Mutations in a minibinder against a Pyrobaculum PaREP1 domain containing protein

Target sequence: MSLDEKKLYVQGYGVLVAIRQLARLLSTPAKVGFYISVPDVLEIAESLGVPAMPRNDRQWFFEEVMKAALDMEKLDAFLEELTKLIDERAREVATYVNRYPRAGEYLRWSLERVEELKKRIRETARIYQGFLRLKKEYSQPR

Starting binder sequence: MVTAEQVRQAVENFYDPYYAEPETAEERRAVDEQLRKALIVLLELAERTDDPDLQSALKKAIRSWAERRN

Predicted complex (target, then binder):
Amino acid sequence: MSLDEKKLYVQGYGVLVAIRQLARLLSTPAKVGFYISVPDVLEIAESLGVPAMPRNDRQWFFEEVMKAALDMEKLDAFLEELTKLIDERAREVATYVNRYPRAGEYLRWSLERVEELKKRIRETARIYQGFLRLKKEYSQPR
Amino acid sequence: MVTAEQVRQAVENFYDPYYAEPETAEERRAVDEQLRKALIVLLELAERTDDPDLQSALKKAIRSWAERRN
């Protein structure tokens, strides 16, 4: 295996690690501030033509969908749709916070966790963009 | 006026469909609507009450809404 092939393999592995970490986070409502269901992600996968087999194991399913999106070079599109879902949920919570000045404070923690989740999604996208850049450099004909 | 029955009803609406994993988008939307209705009741009660023991119970219920599943 050439040095360039080793670099591409290492970067690809980094994307897979980022996907696994993101899938774990997405399946942990206490950390993300709301519940993301299998149907939520299945709708995203279907809108992008990404093959998906729904399972009751949410963490496993989220990782598999993102790996499938990666294989189809649609991981950026998947992460964009995921961000739209998260923004929609955050807007709903913000409506309650605005409507109920006292009680809505008990939901503000969800909005704070949403911003951290979005940072993790952008980080995953950045890692993937780096992999794509490297892949294109090493596959270009001379 | 805030009543024990109102709190009990809101908690029941919050949890009754909560532990069933929705299999379809339609089922998910139905569960979300039930949870939304329960949340509004909890928020209205918590916004109006000054009873600290009731407020503490409502705070826990409202915070749990975002998780829906533990």

The site on this PaREP1 domain containing protein includes a helical stretch bearing Glu92, Tyr96, Arg102, Ala103, Tyr106, Leu107 and Trp109, with Tyr100 in a connecting loop, and a second patch around Pro29, Phe34 and Tyr35. The 70-residue binder meets it mainly through helices 2 and 3. All structures and outcomes here are computed predictions rather than measurements, and real binding may differ.

1. How would you characterise the impact of the binder mutation Glu47Lys on the bound state? It is predicted to be greatly destabilised. In the starting design, Glu47 on helix 2 rests against target Tyr100 and Arg102 and hydrogen bonds to the backbone of Arg102 and Ala103. With lysine, the binder cannot be placed reliably. Lysine's side chain cannot accept hydrogen bonds and would bring a positive charge near that arginine, which plausibly explains the loss. The starting design remains the current lead.

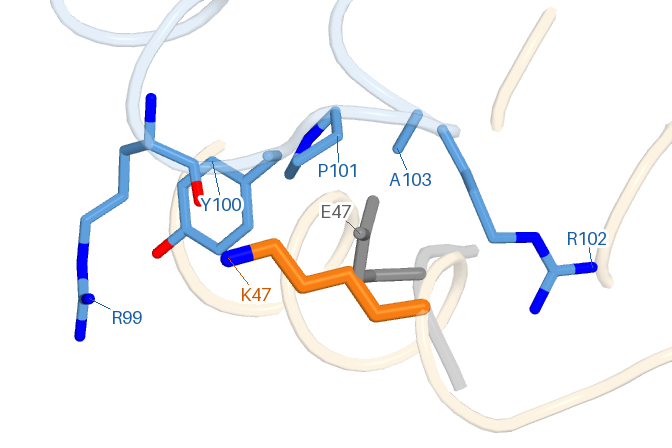
Glu47Lys laid onto the earlier pose near target Tyr100, Arg102 and Ala103, with the old side chain gray, the new one orange and target residues blue. Each close-up shows one of several predicted models, with close polar atoms joined by dashes; the text goes by what most predictions agree on, which may be fewer bonds.

2. Do Arg28Met, Glu47Asp and Arg63Lys together weaken binding? Yes, predicted binding falls sharply. On helix 2, Met28 gives up a salt bridge to target Asp40 and lies against Val38, Pro39, Arg55 and Asn56, while the shorter Asp47 keeps the glutamate's hydrogen bonds. On helix 3, Lys63 loses target Trp109. The binder shifts, gaining some helix 2 contacts but losing hydrogen bonds from its Gln55 to target Tyr106 and its Ala66 to target Tyr35. A dislodged helix 3 may be the cost, though no single mutation can be blamed.

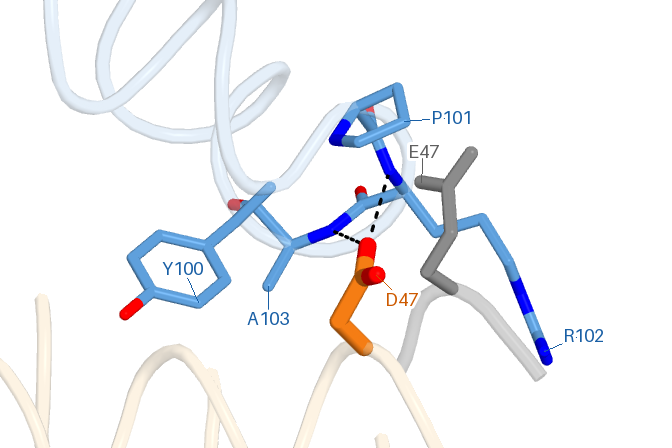
Glu47Asp beside target Tyr100, Pro101, Arg102 and Ala103.

3. With Leu43Gly, Glu47Lys, Lys59Leu and Arg68Trp, is binding tightened or loosened? Greatly loosened, by the look of the prediction, and no dependable bound arrangement emerges. Binder Leu43 on helix 2 had nestled among target Tyr96, Tyr100 and Ala103, a space glycine cannot fill. Binder Lys59 and Arg68 had touched target Tyr106 and Tyr35, respectively. Since Glu47Lys is damaging alone, the effect of the others is unknown.

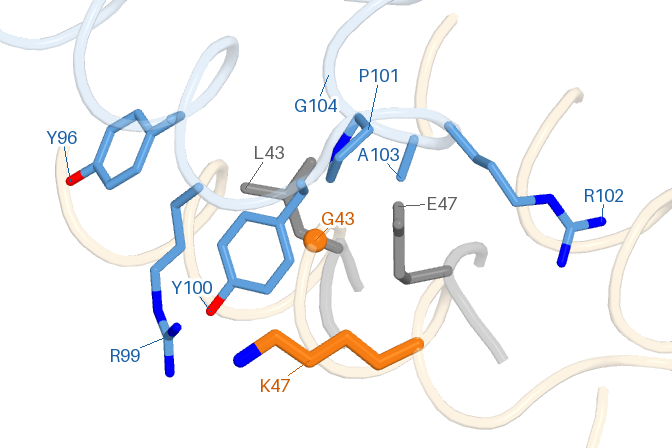
Glu47Lys and Leu43Gly laid onto the earlier pose, with target Tyr96, Tyr100, Arg102 and Ala103.

4. True or false: compared with the current lead, Leu39Trp, Arg63Leu and Arg68Tyr change binding very little. False; modelled binding deteriorates severely. Trp39 on helix 2 keeps target Tyr96 and reaches Leu107, but Leu63 loses target Trp109 and the loop residue Tyr68 leaves target Tyr35. Binder Glu44 gains a hydrogen bond to target Tyr100, while those from binder Gln55 and Ala66 disappear again. Gains on helix 2 apparently fail to offset losses along helix 3.

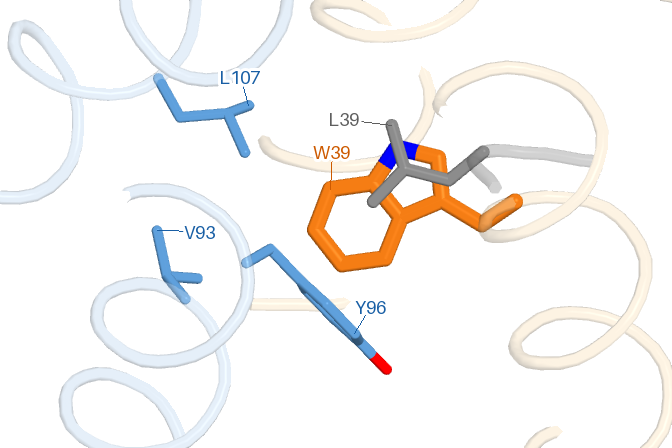
Leu39Trp among target Val93, Tyr96 and Leu107.

5. Do Pro22Val, Glu23Trp, Arg29His and Glu44Tyr leave binding unchanged? No, predicted binding goes far down, and the binder's position becomes uncertain. Loop residues 22 and 23 had only grazed target Pro39. On helix 2, Arg29 had formed a salt bridge with target Glu43, and Glu44 had leaned on target Tyr100. A lost charge pair, added bulk or a less rigid loop could each contribute.

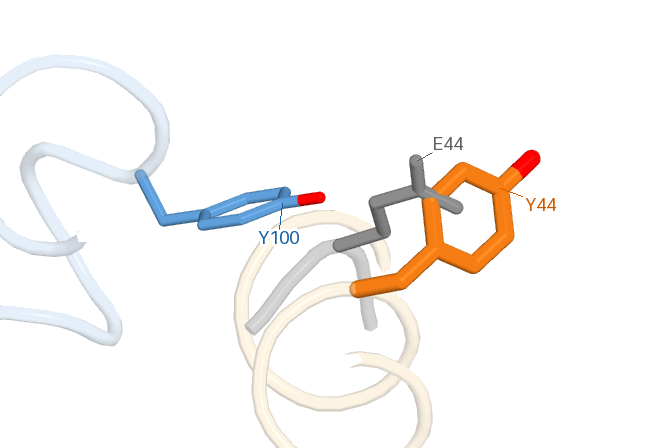
Glu44Tyr next to target Tyr100.

6. Is it true, as a colleague thinks, that the Leu43Glu variant binds more poorly than the current lead? Yes, it is expected to bind far more poorly, with no reliable placement on the target. Leucine suits the largely nonpolar hollow formed by target Tyr96, Tyr100 and Ala103. A carboxylate there would probably have to shed water without finding a compensating partner.

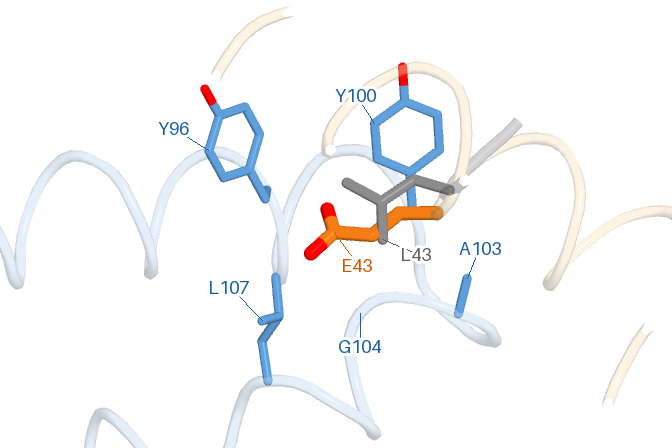
Leu43Glu laid onto the earlier pose, with target Tyr96, Tyr100, Ala103 and Leu107.

7. What impact do Glu21Asp, Leu43Phe, Glu47Lys and Lys59Arg have on the bound state? The computed complex is strongly destabilised, leaving no trustworthy contacts to inspect. Asp21 shortens a loop side chain that had hydrogen bonded to target Tyr35, Phe43 adds nonpolar bulk, and Arg59 keeps its positive charge. Glu47Lys could account for the result alone, so the others cannot be judged.

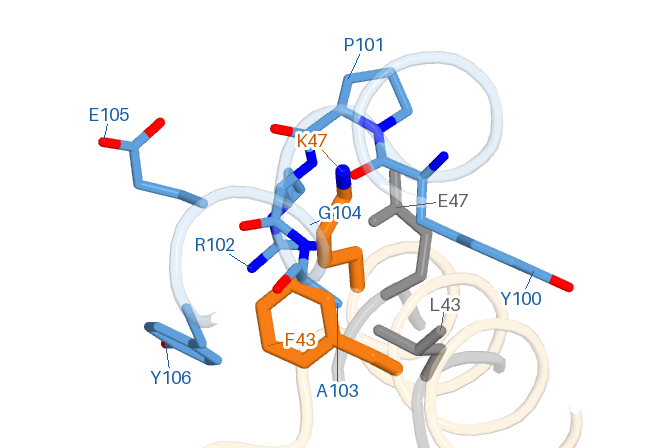
Glu47Lys and Leu43Phe laid onto the earlier pose, with target Tyr100, Arg102, Ala103 and Tyr106.

8. Do Lys59Arg, Ala66Pro and Asn70Phe weaken binding? No, they are predicted to strengthen it. Near the end of helix 3, Pro66 keeps alanine's backbone hydrogen bond with target Tyr35 and its contact with Trp109, and also meets Phe34, Leu107 and Ser110. Binder Arg63 gains a backbone hydrogen bond to target Trp109. Arg59 stays on target Tyr106, and position 70 still has no lasting contact. A snug fit of the proline ring is the likeliest explanation, although it is not tested alone. This variant becomes the current lead.

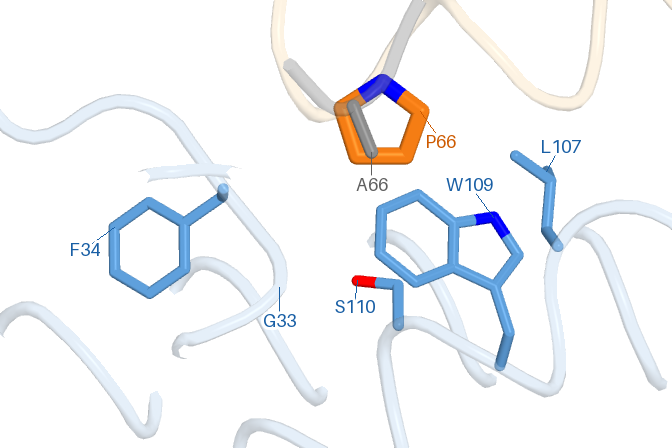
Ala66Pro among target Phe34, Leu107, Trp109 and Ser110.

9. With Glu67Leu, is binding tightened or loosened? Seemingly neither, according to the prediction. This helix 3 position keeps target Pro29 and Trp109 and loses Ala30. The carbon atoms of either side chain can presumably cover those rings, with charge mattering little. The mutation is not carried forward.

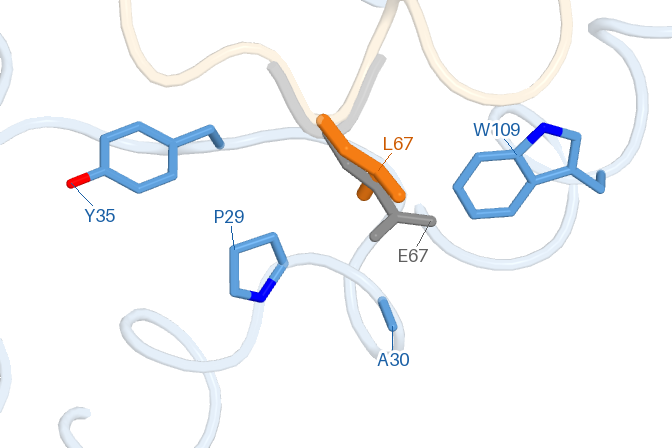
Glu67Leu near target Pro29, Ala30, Tyr35 and Trp109.

10. True or false: Ala25Ile changes binding very little. True, as modelled. Ala25 on helix 2 touches target Glu43, and isoleucine also reaches target Pro39. The extra nonpolar contact may be too peripheral to matter, and the current lead keeps alanine.

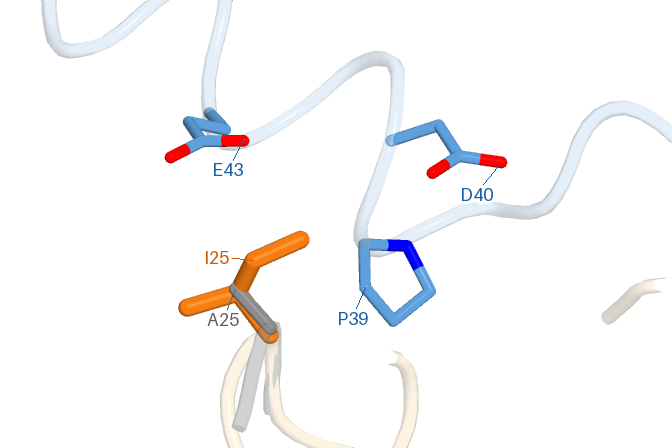
Ala25Ile beside target Pro39, Asp40 and Glu43.

11. Does Trp65Tyr leave binding unchanged? No, predicted binding goes up. In the current lead, Trp65 on helix 3 lies against target Tyr96. Tyrosine instead sits against target Glu92 and Leu107 and hydrogen bonds to Glu92, so a ring tipped with a hydroxyl seems to suit this mixed surface. The gain comes even though binder Glu21 loses its hydrogen bond to target Tyr35 and binder Arg29 its salt bridge to target Glu43. Tyr65 joins the current lead.

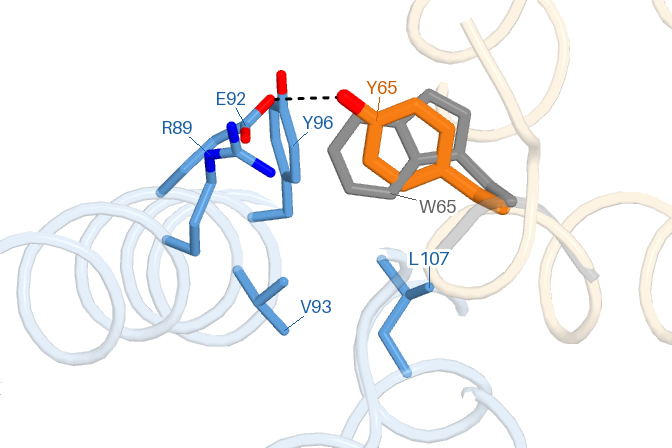
Trp65Tyr among target Glu92, Val93, Tyr96 and Leu107.

12. Does the variant with Leu43Tyr, Glu47Val, Gln55Asp and Ile62Leu bind more poorly than the current lead? Yes, far more poorly in the prediction, which finds no convincing way to seat it. Valine cannot reproduce Glu47's side-chain hydrogen bonds to the target backbone, and tyrosine may crowd position 43. On helix 3, Gln55's hydrogen bond to target Tyr106 and Ile62's fit against target Tyr106 and Leu107 are also at risk. These effects cannot be separated.

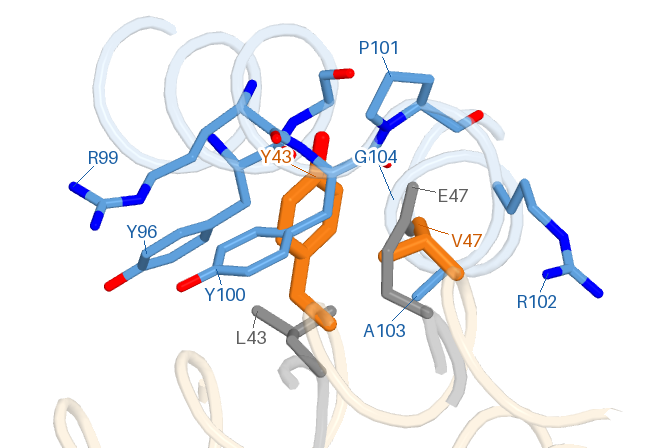
Glu47Val and Leu43Tyr laid onto the earlier pose, with target Tyr96, Tyr100, Arg102 and Ala103.

13. How would you characterise the impact of Glu21Arg, Arg63Glu, Glu67Leu and Arg68His on the bound state? It is predicted to be stabilised. Glu63 keeps target Tyr106 and the backbone hydrogen bond to Trp109, but no longer rests against that tryptophan. Leu67 again covers target Pro29 and Trp109 without Ala30. Binder position 21 still lacks a stable contact, and position 68 still only brushes target Tyr35. The contacts do not explain the gain. All four mutations enter the current lead.

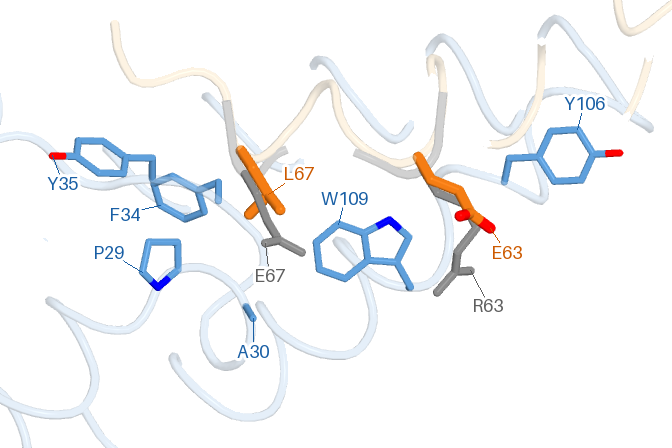
Glu67Leu and Arg63Glu near target Pro29, Tyr35, Tyr106 and Trp109.

14. Does Tyr65Arg weaken binding? Yes, it is expected to. Although arginine could in principle pair with target Glu92, it settles on no target residue. Tyrosine's hydrogen bond and its contacts with target Glu92 and Leu107 vanish, and binder Gln55 no longer packs against target Tyr106. A rigid ring probably holds this spot better than a flexible charged chain, and Tyr65 stays.

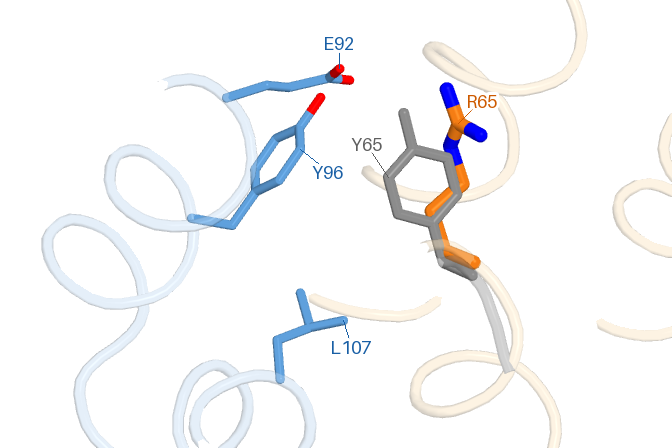
Tyr65Arg near target Glu92, Tyr96 and Leu107.

15. With Ile40Glu, Leu43Tyr and Leu67Ser, is binding tightened or loosened? Much loosened, by the look of the model. On helix 2, Ile40 had only skimmed the target, whereas Glu40 meets target Tyr96 and forms a salt bridge with Arg99. Tyr43 keeps leucine's partners and adds target Gly104 and Leu107. Ser67, however, loses target Pro29 and scarcely reaches Trp109. That loss, or the burial of a bulky, more polar side chain at 43, may outweigh the new contacts.

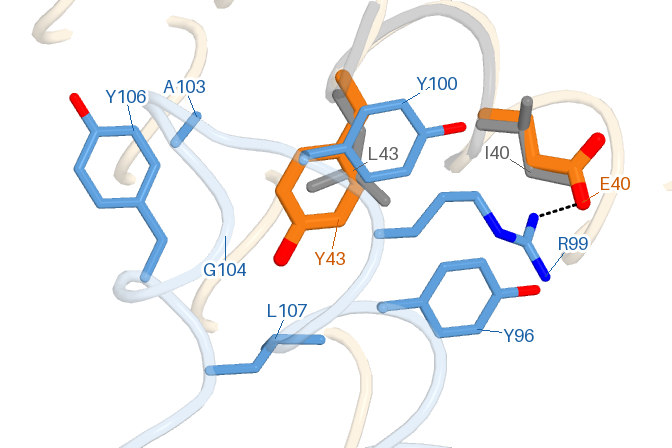
Leu43Tyr and Ile40Glu among target Tyr96, Arg99, Tyr100 and Leu107.

16. True or false: Leu43Lys changes binding very little. False; predicted binding deteriorates drastically, and the binder has no well-defined position. Both a positive and a negative residue have now fared badly here as single mutations. This suggests that the hollow between target Tyr96, Tyr100 and Ala103 disfavours charge of either sign.

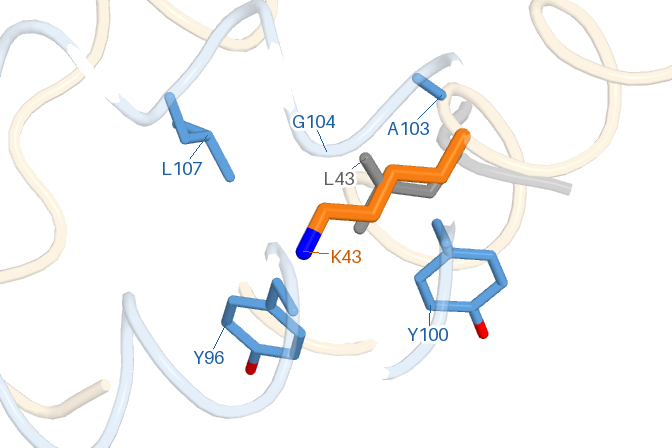
Leu43Lys laid onto the earlier pose, with target Tyr96, Tyr100, Ala103 and Leu107.

17. Does Gln55Asn leave binding unchanged? Yes, computed binding is about the same. Like glutamine, asparagine at this helix 3 position touches target Tyr106 and hydrogen bonds to it, so the shorter amide appears to reach well enough. The current lead keeps Gln55.

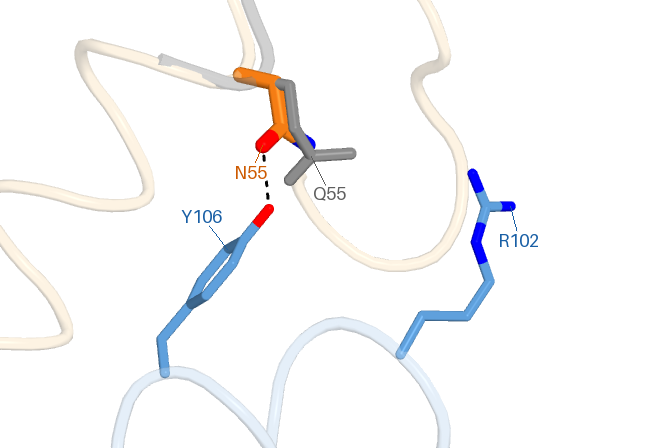
Gln55Asn beside target Arg102 and Tyr106.

The best design overall is variant 13, which is predicted to bind far better than the start. It carries Glu21Arg, Lys59Arg, Arg63Glu, Trp65Tyr, Ala66Pro, Glu67Leu, Arg68His and Asn70Phe.

Final binder sequence: MVTAEQVRQAVENFYDPYYARPETAEERRAVDEQLRKALIVLLELAERTDDPDLQSALRKAIESYPLHRF

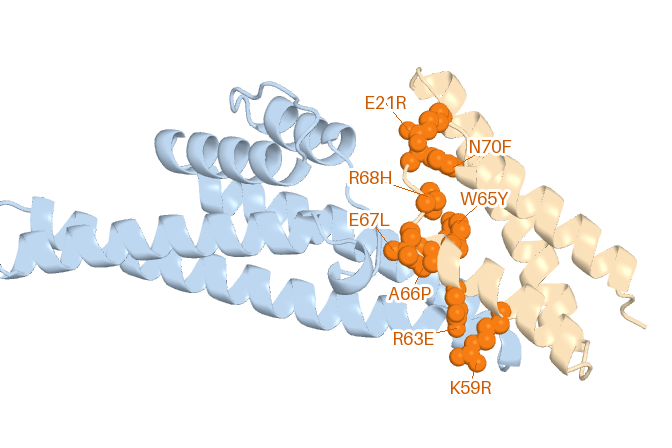
The whole final complex, with the target pale blue, the binder pale orange and side chains that differ from the start as orange spheres.

On binder helix 2, the predictions favour a nonpolar leucine at 43, set among target Tyr96, Tyr100 and Ala103, and a glutamate at 47 that hydrogen bonds to the backbone of target Arg102 and Ala103. Around them, the final design retains Leu39 against target Tyr96, Glu44 against target Tyr100, and a salt bridge from loop residue Asp50 to target Arg102.

On helix 3, they favour tyrosine at 65, spanning target Glu92 and Leu107, and probably proline at 66, fitted against target Phe34, Leu107, Trp109 and Ser110. Binder residues 55, 59, 62 and 63 cover target Tyr106. Either amide serves at 55, and either glutamate or leucine at 67.

The predictions argue against charge at 43, lysine at 47 and arginine at 65. Less directly, they also disfavour combinations that add contacts on helix 2 while loosening helix 3's hold around target Trp109.